The target is a bacterial dephospho-CoA kinase: MSRILHVGLTGGIASGKSAVSQRLAEHGAIIIDADQLAREVVEVGTEGLAEVIAEFGQDVVGEDSSLDRTALGNVIFDDDDARGRLNAIIHPRVREAAARLRDAAPEGSVVVEDIPLLVETGQQDRFDVLVVVEAPEEERLRRMGEERGMDRSEAESRMSAQTTDRERAAAADVVLDNSGTLEELHAQTDRLWTELRTQIR

The starting binder is a 119-residue nanobody (VHH): EVQLLESGGGEVQPGGSLRLSCAASGFTFDFLALSWYRQAPGKQREWVSVIRGYGSTYYAESVKGRFTISRDNAKNTLYLQMSSLRAEDTAVYYCAKRRRRSGKGGYYWGQGTLVTVKP

Predicted structure:
């Protein structure tokens, strides 16, 4: 009898979710990165890019025939209807790509779907285990400034656009605490891996 | 199959204490989140508390500071220590586990245990 364990991984902006994802991959987890899939489904030569061009015109395409993300960003800026139409093209393709990766996973695998807005989009019940990465608000603001060059006002705005730590934690089976060092986060992630492996048996 | 069995309910005077237990089977106990809910007569079932994989806990505001959720992984048992009980805590208490991969969510429930706080 073979089994695949499906893990949802999420956290607020700058929580350290990517460090957890990378560490799980080092243990042998198959990582399905929703943001990466969103970029891939609209690469040159894809049906997704053709649909985006059909919806928004040639002005969203650069000279190399790839999607001009700045131009697209300008089209959907402060336009909820345009953003909705873009998401209607992207989201089904991302879900289909994620499903193909899950279906192709070897039996006995831990498959981790890394989804930044997992709780906000109502996906919390799609997984065997939901893992949330948390970090203190001031630490997240610091990282956005230092690592992303984001001024404090913009960082606060982006945090307020996401769901609260309480709502994420309430949905979670596991909460990883990134209030300390990277080594401490890795140790928690290593323990999580051990527990996830027992779930497959 | 997931099975949840509550015990420890009873009658108690205001200000008193009770400890509820929930024996759990059919899943890996020590990893997944477990919750307590309660339902007073004629009212909707309401969330009371949750304990999660590495022991983190959250409480409804109405019980914070008075109730403590805990788990004993060796015994596959969830607990709710209730103190400073009030008349409004009278309810049937349910142990619950989230049902994953259902598409709609939901919970596995026990049969419940009655707590009565005398007026």
């Amino acid at each position: 009898m073979s089994r695949i364990l499906h893990v949802g991984l999420t956290g607020g902006i700058a929580s350290g979710k990517s460090a957890v994802s990378q560490r799980l991959a080092e243990h042998g987890a198959i990582i399905i990165d929703a943001d990466q899939l969103a970029r891939e489904v609209v690469e040159v030569g894809t049906e997704g890019l053709a649909e985006v061009i059909a919806e928004f015109g040639q002005d969203v395409v650069g000279e190399d025939s790839s999607l001009d993300r700045t131009a697209l960003g300008n089209v959907i800026f402060d336009d909820d209807d345009a953003r909705g139409r873009l998401n209607a093209i992207i989201h089904p393709r991302v879900r289909e790509a994620a499903a193909r990766l899950r279906d192709a996973a070897p039996e006995g695998s831990v498959v981790v779907e890394d989804i930044p807005l997992l709780v906000e989009t109502g996906q919390q019940d799609r997984f065997d285990v939901l893992v949330v990465v948390e970090a203190p608000e001031e630490e997240r603001l610091r990282r956005m400034g230092e690592e992303r060059g984001m001024d404090r006002s913009e960082a606060e705005s982006r945090m307020s656009a996401q769901t609260t730590d309480r709502e994420r934690a309430a949905a979670a089976d596991v909460v990883l605490d990134n209030s300390g060092t990277l080594e401490e986060l890795h140790a928690q992630t290593d323990r999580l891996w051990t527990e996830l492996r027992t779930q497959i048996r | 199959e997931v099975q949840l069995l509550e015990s420890g309910g009873g009658e108690v005077q205001p200000g008193g204490s009770l400890r509820l237990s929930c024996a759990a089977s059919g899943f890996t106990f020590d990893f997944l989140a477990l919750s307590w809910y309660r339902q007073a007569p004629g009212k909707q079932r309401e969330w009371v508390s949750v304990i999660r994989g590495y022991g983190s806990t959250y409480y409804a505001e109405s019980v914070k500071g008075r109730f403590t959720i805990s788990r004993d992984n060796a015994k596959n048992t969830l607990y709710l220590q209730m103190s400073s009980l009030r008349a409004e805590d009278t309810a049937v208490y349910y142990c619950a586990k989230r049902r994953r991969r259902s598409g709609k969510g939901g919970y596995y429930w026990g049969q419940g245990t009655l707590v009565t706080v005398k007026p």

The site includes an acidic stretch of the target from Q124 to D128, a helix running through a loop at D173 into a strand at V174 and V175, and a helix bearing R191, L192, E195 and Q199. Numbering is sequential along each chain and follows no antibody scheme.

All structures and outcomes here are computed predictions, not measurements. Each variant is made from, and compared with, the best design so far, called the parent. Mutations are always in the binder.

What happens with R100F and S102R in CDR3?

Result: The variant scores below the parent. Binder R100 forms salt bridges with target D125 and D173 and hydrogen bonds to the backbone of Q124 and A171, while binder S102 only grazes D125. The variant cannot be placed reliably on the target. Phenylalanine cannot supply those polar bonds, a plausible cause, although the two mutations are not separated.

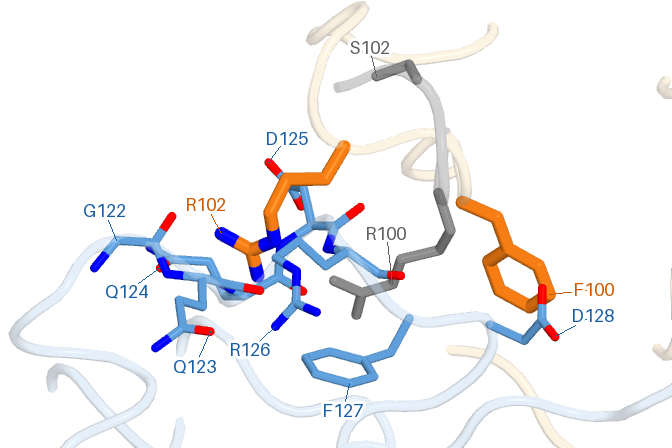
R100F and S102R laid onto the parent's pose near target Q124 to D128, with old side chains gray, new ones orange and target residues blue. These views use one predicted model apiece and draw its polar contacts as dashes; the text goes by what most predictions agree on, which may be fewer bonds.

How does G105R fare on its own?

Result: It scores below the parent. This CDR3 glycine has only marginal contact with target D125, and with arginine there the binding pose becomes uncertain. A nearby acid does not guarantee a useful salt bridge, and the loop may need glycine's flexibility or small size.

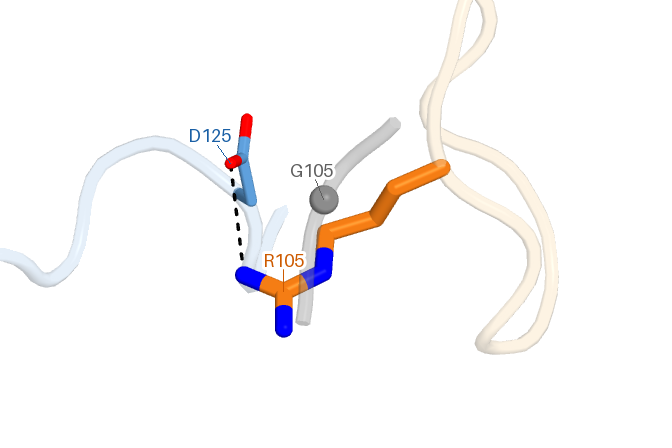
G105R beside target D125.

What does R101A do in the same loop?

Result: The variant scores above the parent and replaces it. Binder R101 hydrogen bonds to target H6, lies against F127 and forms a salt bridge with D128. Alanine gives these up but keeps the backbone hydrogen bond with target D125. Elsewhere, binder A33 gains a backbone hydrogen bond to target D173, binder Y54 gains packing against target L192, and binder R100 shifts its packing from target D128 to D125. Removing a long side chain may let the rest of the interface settle.

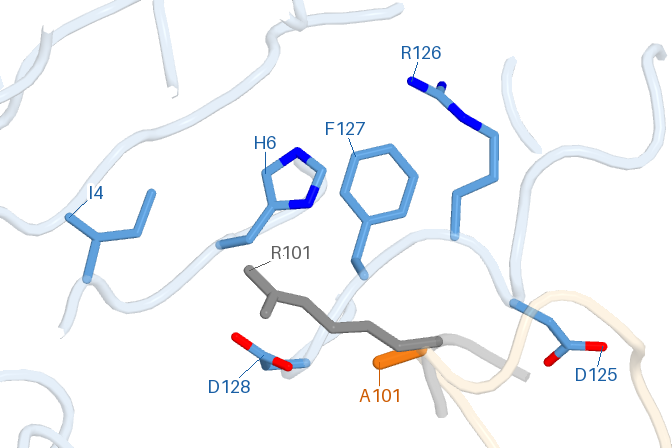
R101A with target H6, D125, F127 and D128.

What if L32F is combined with R100L?

Result: This pair scores far below the parent. In CDR1, L32 rests against target D173, while binder R100 pairs with both D125 and D173. No dependable pose emerges for the variant. Placing a nonpolar leucine between two acids is a likely cost, but the pair alone cannot assign blame.

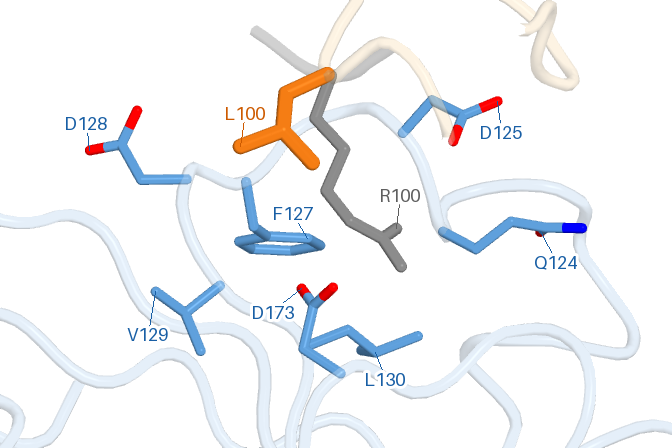
R100L laid onto the parent's pose, near target Q124, D125 and D173.

How do R99T and G105K affect the design?

Result: Together they score far below the parent. Both original CDR3 residues merely brush target D125, yet the variant has no clear pose. Direct contacts do not explain so large a drop; a change in loop shape might.

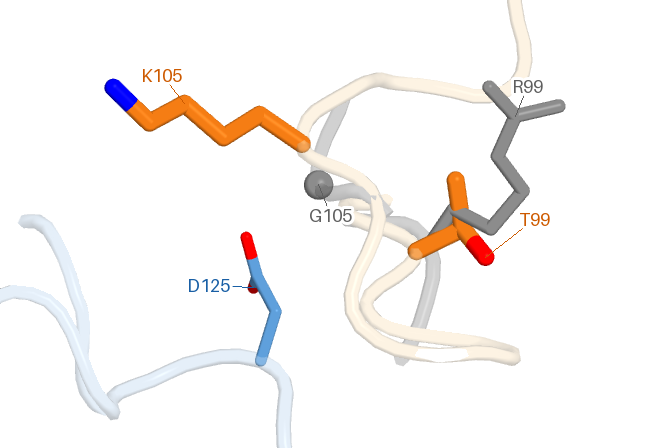
R99T and G105K laid onto the parent's pose, beside target D125.

What follows from Y54R and S56A in CDR2?

Result: The score falls far below the parent's. Binder Y54 lies against target V174, R191 and L192 and hydrogen bonds to the backbone of the latter two, whereas binder S56 hardly reaches target V175. The variant's placement is uncertain. Trading an aromatic ring for a positive charge beside target R191 is a possible cause, though S56A may contribute.

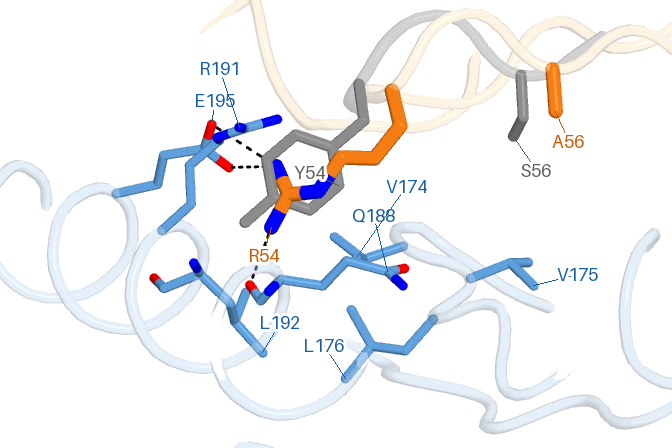
Y54R and S56A with target V174, V175, R191 and L192.

Where do T28I and R98K leave the score?

Result: They leave it far below the parent's. Binder T28 hydrogen bonds to target Q199, and binder R98 forms a salt bridge with target D125. The variant yields no trustworthy pose. Isoleucine lacks threonine's hydroxyl, and lysine keeps arginine's charge without its broad hydrogen-bonding group, so either loss could matter.

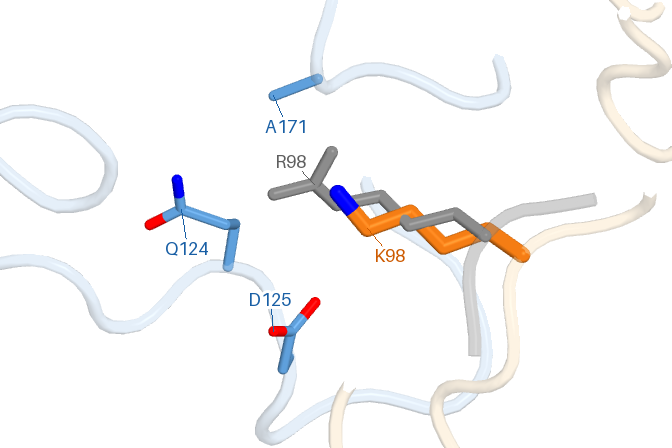
R98K near target Q124, D125 and A171.

What about G53A with R98Y?

Result: The variant scores far below the parent. In CDR2, G53 shares a backbone hydrogen bond with target D173, and binder R98 pairs with target D125. With no reliable pose for the variant, the reasons are tentative: an added methyl group may crowd the close backbone approach, and tyrosine cannot form the salt bridge.

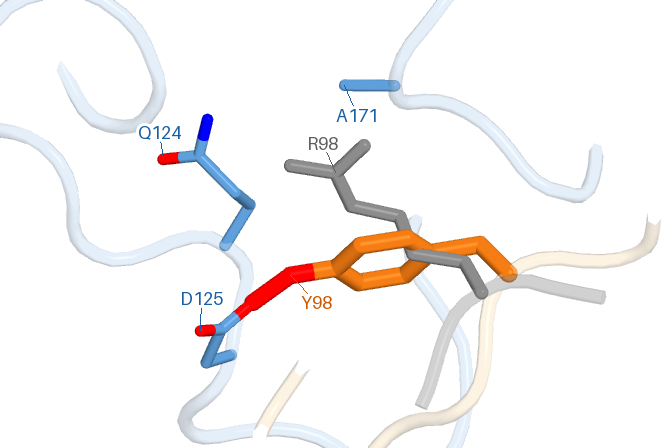
R98Y near target Q124, D125 and A171.

How does the pair L32T and Y58I compare?

Result: It scores below the parent. Binder L32 packs against target D173, which threonine scarcely reaches. In CDR2, Y58 hydrogen bonds to target E134 and rests on A169, while isoleucine holds no lasting contact. Binder A33 also loses its backbone hydrogen bond to target D173. Both smaller side chains appear to leave the interface less well filled.

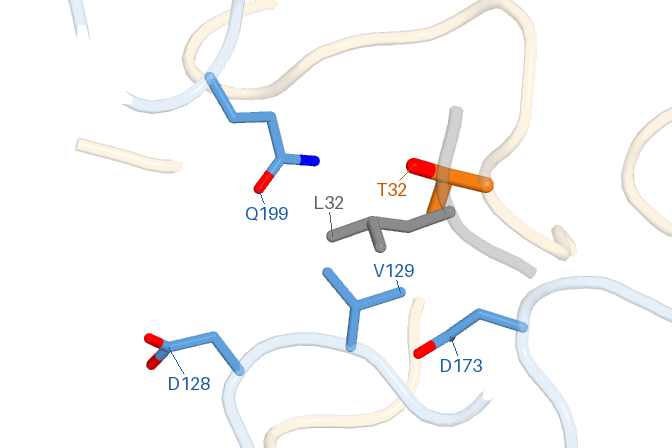
L32T with target D128, V129, D173 and Q199.

What happens when L32F comes with G103D?

Result: This variant scores far above the parent, and both mutations are carried forward. Where leucine meets only target D173, F32 also reaches V129 and Q199. In CDR3, G103 has no stable partner, but D103 forms a salt bridge with target R201. Binder R98 gains hydrogen bonds to the backbone of target Q124 and F127, and binder Y58 meets target R166, although binder T28, F31 and Y54 each lose some packing.

The larger ring plausibly fills the space better, but neither mutation is isolated. The result also suggests that R100L was the liability in the earlier pairing with L32F.

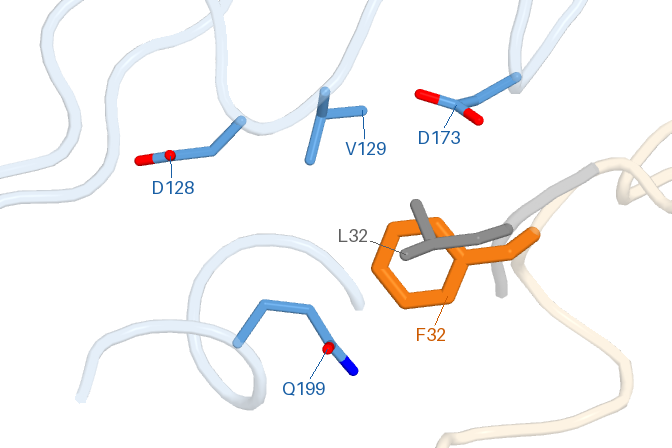
L32F with target D128, V129, D173 and Q199.

What is the effect of F31T and G106Y?

Result: The pair scores far below the parent. In CDR1, F31 nestles among target V129, V174, L192, E195 and Q199, while binder G106 only skims target D125. The variant cannot be positioned with confidence. Threonine is probably too small and polar for this partly hydrophobic patch, though a bulky residue at 106 could also disturb CDR3.

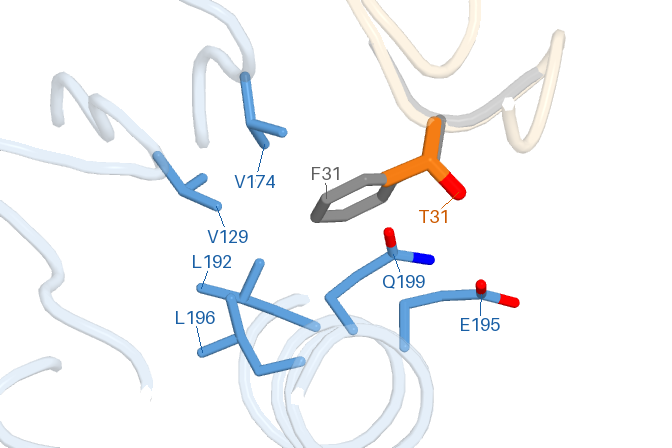
F31T laid onto the parent's pose, among target V129, V174, L192 and E195.

How does the design respond to F32E alone?

Result: It scores far below the parent. Binder F32 lies against target V129, D173 and Q199, and glutamate leaves no convincing pose. This single mutation shows that the position matters, probably because it both removes the ring's packing and brings a negative charge next to target D173.

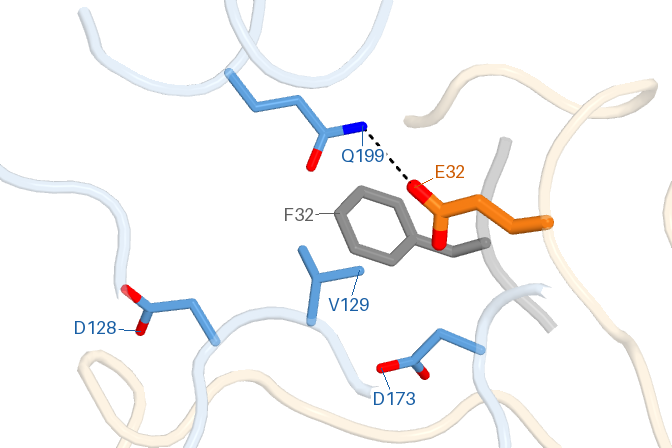
F32E with target D128, V129, D173 and Q199.

What do R100E and A101Y do together?

Result: They put the score far below the parent's. In this parent, binder R100 lies against target D128 and R201 and hydrogen bonds to Q199. Binder A101 fits against target R126 and F127, with its backbone bonded to F127 and D128. The variant's pose is unresolved. Glutamate might suit target R201 but could be repelled by D128, and tyrosine may crowd the backbone pairing.

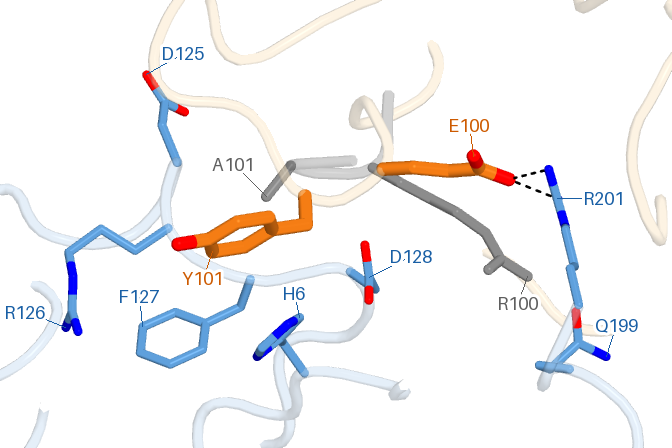
R100E and A101Y with target R126, F127, D128, Q199 and R201.

What comes of lengthening an acid with D103E?

Result: The variant scores about level with the parent, so D103 stays. Glutamate loses the salt bridge with target R201 and finds no steady replacement, and binder S102 loses a hydrogen bond to target D128. These contacts seem to add little, which hints that L32F supplies much of the gain it shares with G103D.

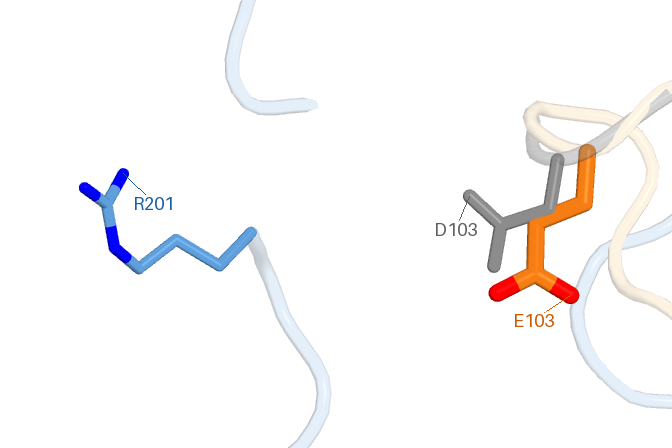
D103E beside target R201.

How does Y54S fare by itself?

Result: It scores below the parent. Binder Y54 packs against target V174, L176 and R191 and hydrogen bonds to the backbone of L192, whereas serine makes only a glancing contact with V175. Binder K64 also ends up near the like-charged target R166. A hydroxyl without the ring's reach and surface appears insufficient here.

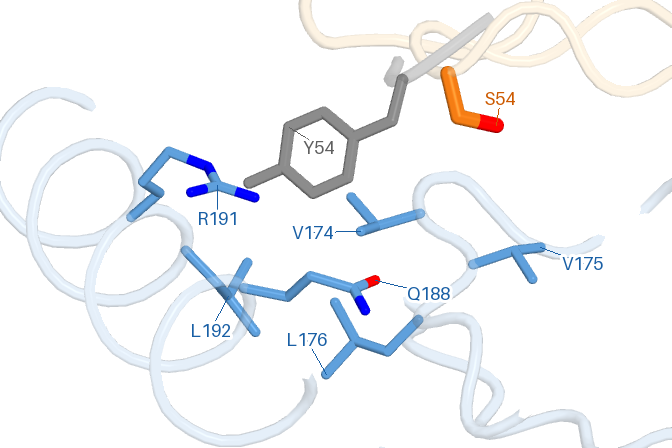
Y54S with target V174, V175, L176, R191 and L192.

What if R100K and S102K place lysines in CDR3?

Result: The variant scores far below the parent. Binder K100 still lies against target D128 but lacks arginine's hydrogen bonds to Q199. Binder S102 bonds to target D128 through both backbone and side chain, while K102 just grazes target S2. The salt bridge from binder D103 to target R201 also disappears. Added positive charge seems a poor substitute for well-placed hydrogen bonds.

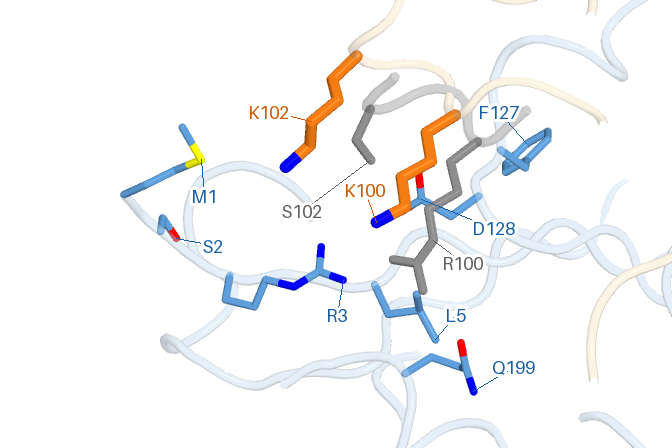
R100K and S102K with target S2, D128 and Q199.

How do F32Y and A33N in CDR1 compare with the parent?

Result: They score above it, and the variant becomes the parent. Binder Y32 keeps the contact with target D173 and trades V129 and Q199 for packing and a hydrogen bond with E195. Binder A33 simply rests on target D173; N33 adds hydrogen bonds to the backbone of target A169 and A172, a backbone pairing with D173, and packing against V174. In CDR2, V50 takes over from R52 against target A169, while Y58 and Y59 gain contacts with target E134 and R166, respectively. The new polar bonds plausibly help, but the credit belongs to the pair.

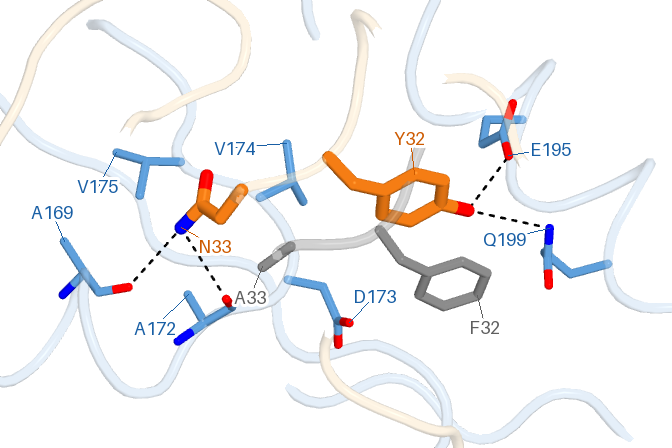
F32Y and A33N with target A169, A172, D173, V174 and E195.

What happens with N33D and Y54F?

Result: This pair scores far below the parent. Binder D33 retains only the backbone pairing with target D173. Binder Y54, which in this parent touches just target Q188, becomes a phenylalanine that also meets V174, L176 and R191. Elsewhere in the binder, T28 and R98 gain contacts while W47, V50 and Y58 lose some. N33D is the likelier cause, though not isolated: aspartate cannot donate asparagine's side-chain hydrogen bonds, and it adds negative charge beside target D173.

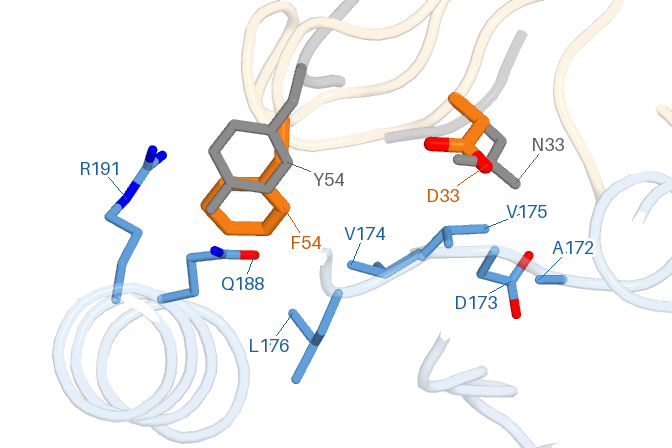
N33D and Y54F with target A172, D173, V174, L176, Q188 and R191.

The best design carries L32Y, A33N, R101A and G103D, and scores far above the start with a confidently predicted interface: EVQLLESGGGEVQPGGSLRLSCAASGFTFDFYNLSWYRQAPGKQREWVSVIRGYGSTYYAESVKGRFTISRDNAKNTLYLQMSSLRAEDTAVYYCAKRRRASDKGGYYWGQGTLVTVKP

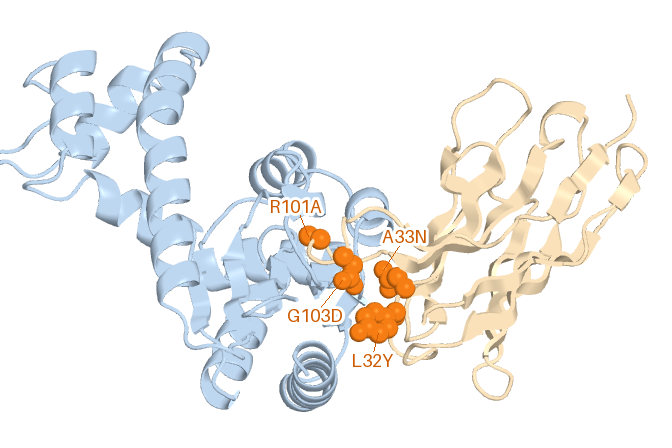
The whole final complex, with the target pale blue, the binder pale orange and side chains that differ from the start as orange spheres.

The predictions favor a binder that combines aromatic packing with hydrogen bonds to the target's backbone. In CDR1, that means F31 against target V174 and L192, an aromatic ring at 32 beside target D173, and a neutral hydrogen-bond donor such as asparagine at 33. In CDR2, they favor keeping Y54 against the target helix bearing Q188, and Y58 against target E134 and A169.

In CDR3, the favored design keeps arginine at 98, reaching target D173 and the backbone of Q124, F127 and D128, and at 100, reaching the backbone of target Q199. Small residues at binder positions 101 and 102 allow close bonding to target F127 and D128, while either acid serves at binder position 103.

For predicted binding, the clearest things to avoid are glutamate at binder position 32, serine at 54 and arginine at 105. Paired mutations also argue, less directly, against an acid at 33, shrinking F31 or Y58, and replacing R98 or R100, even with lysine.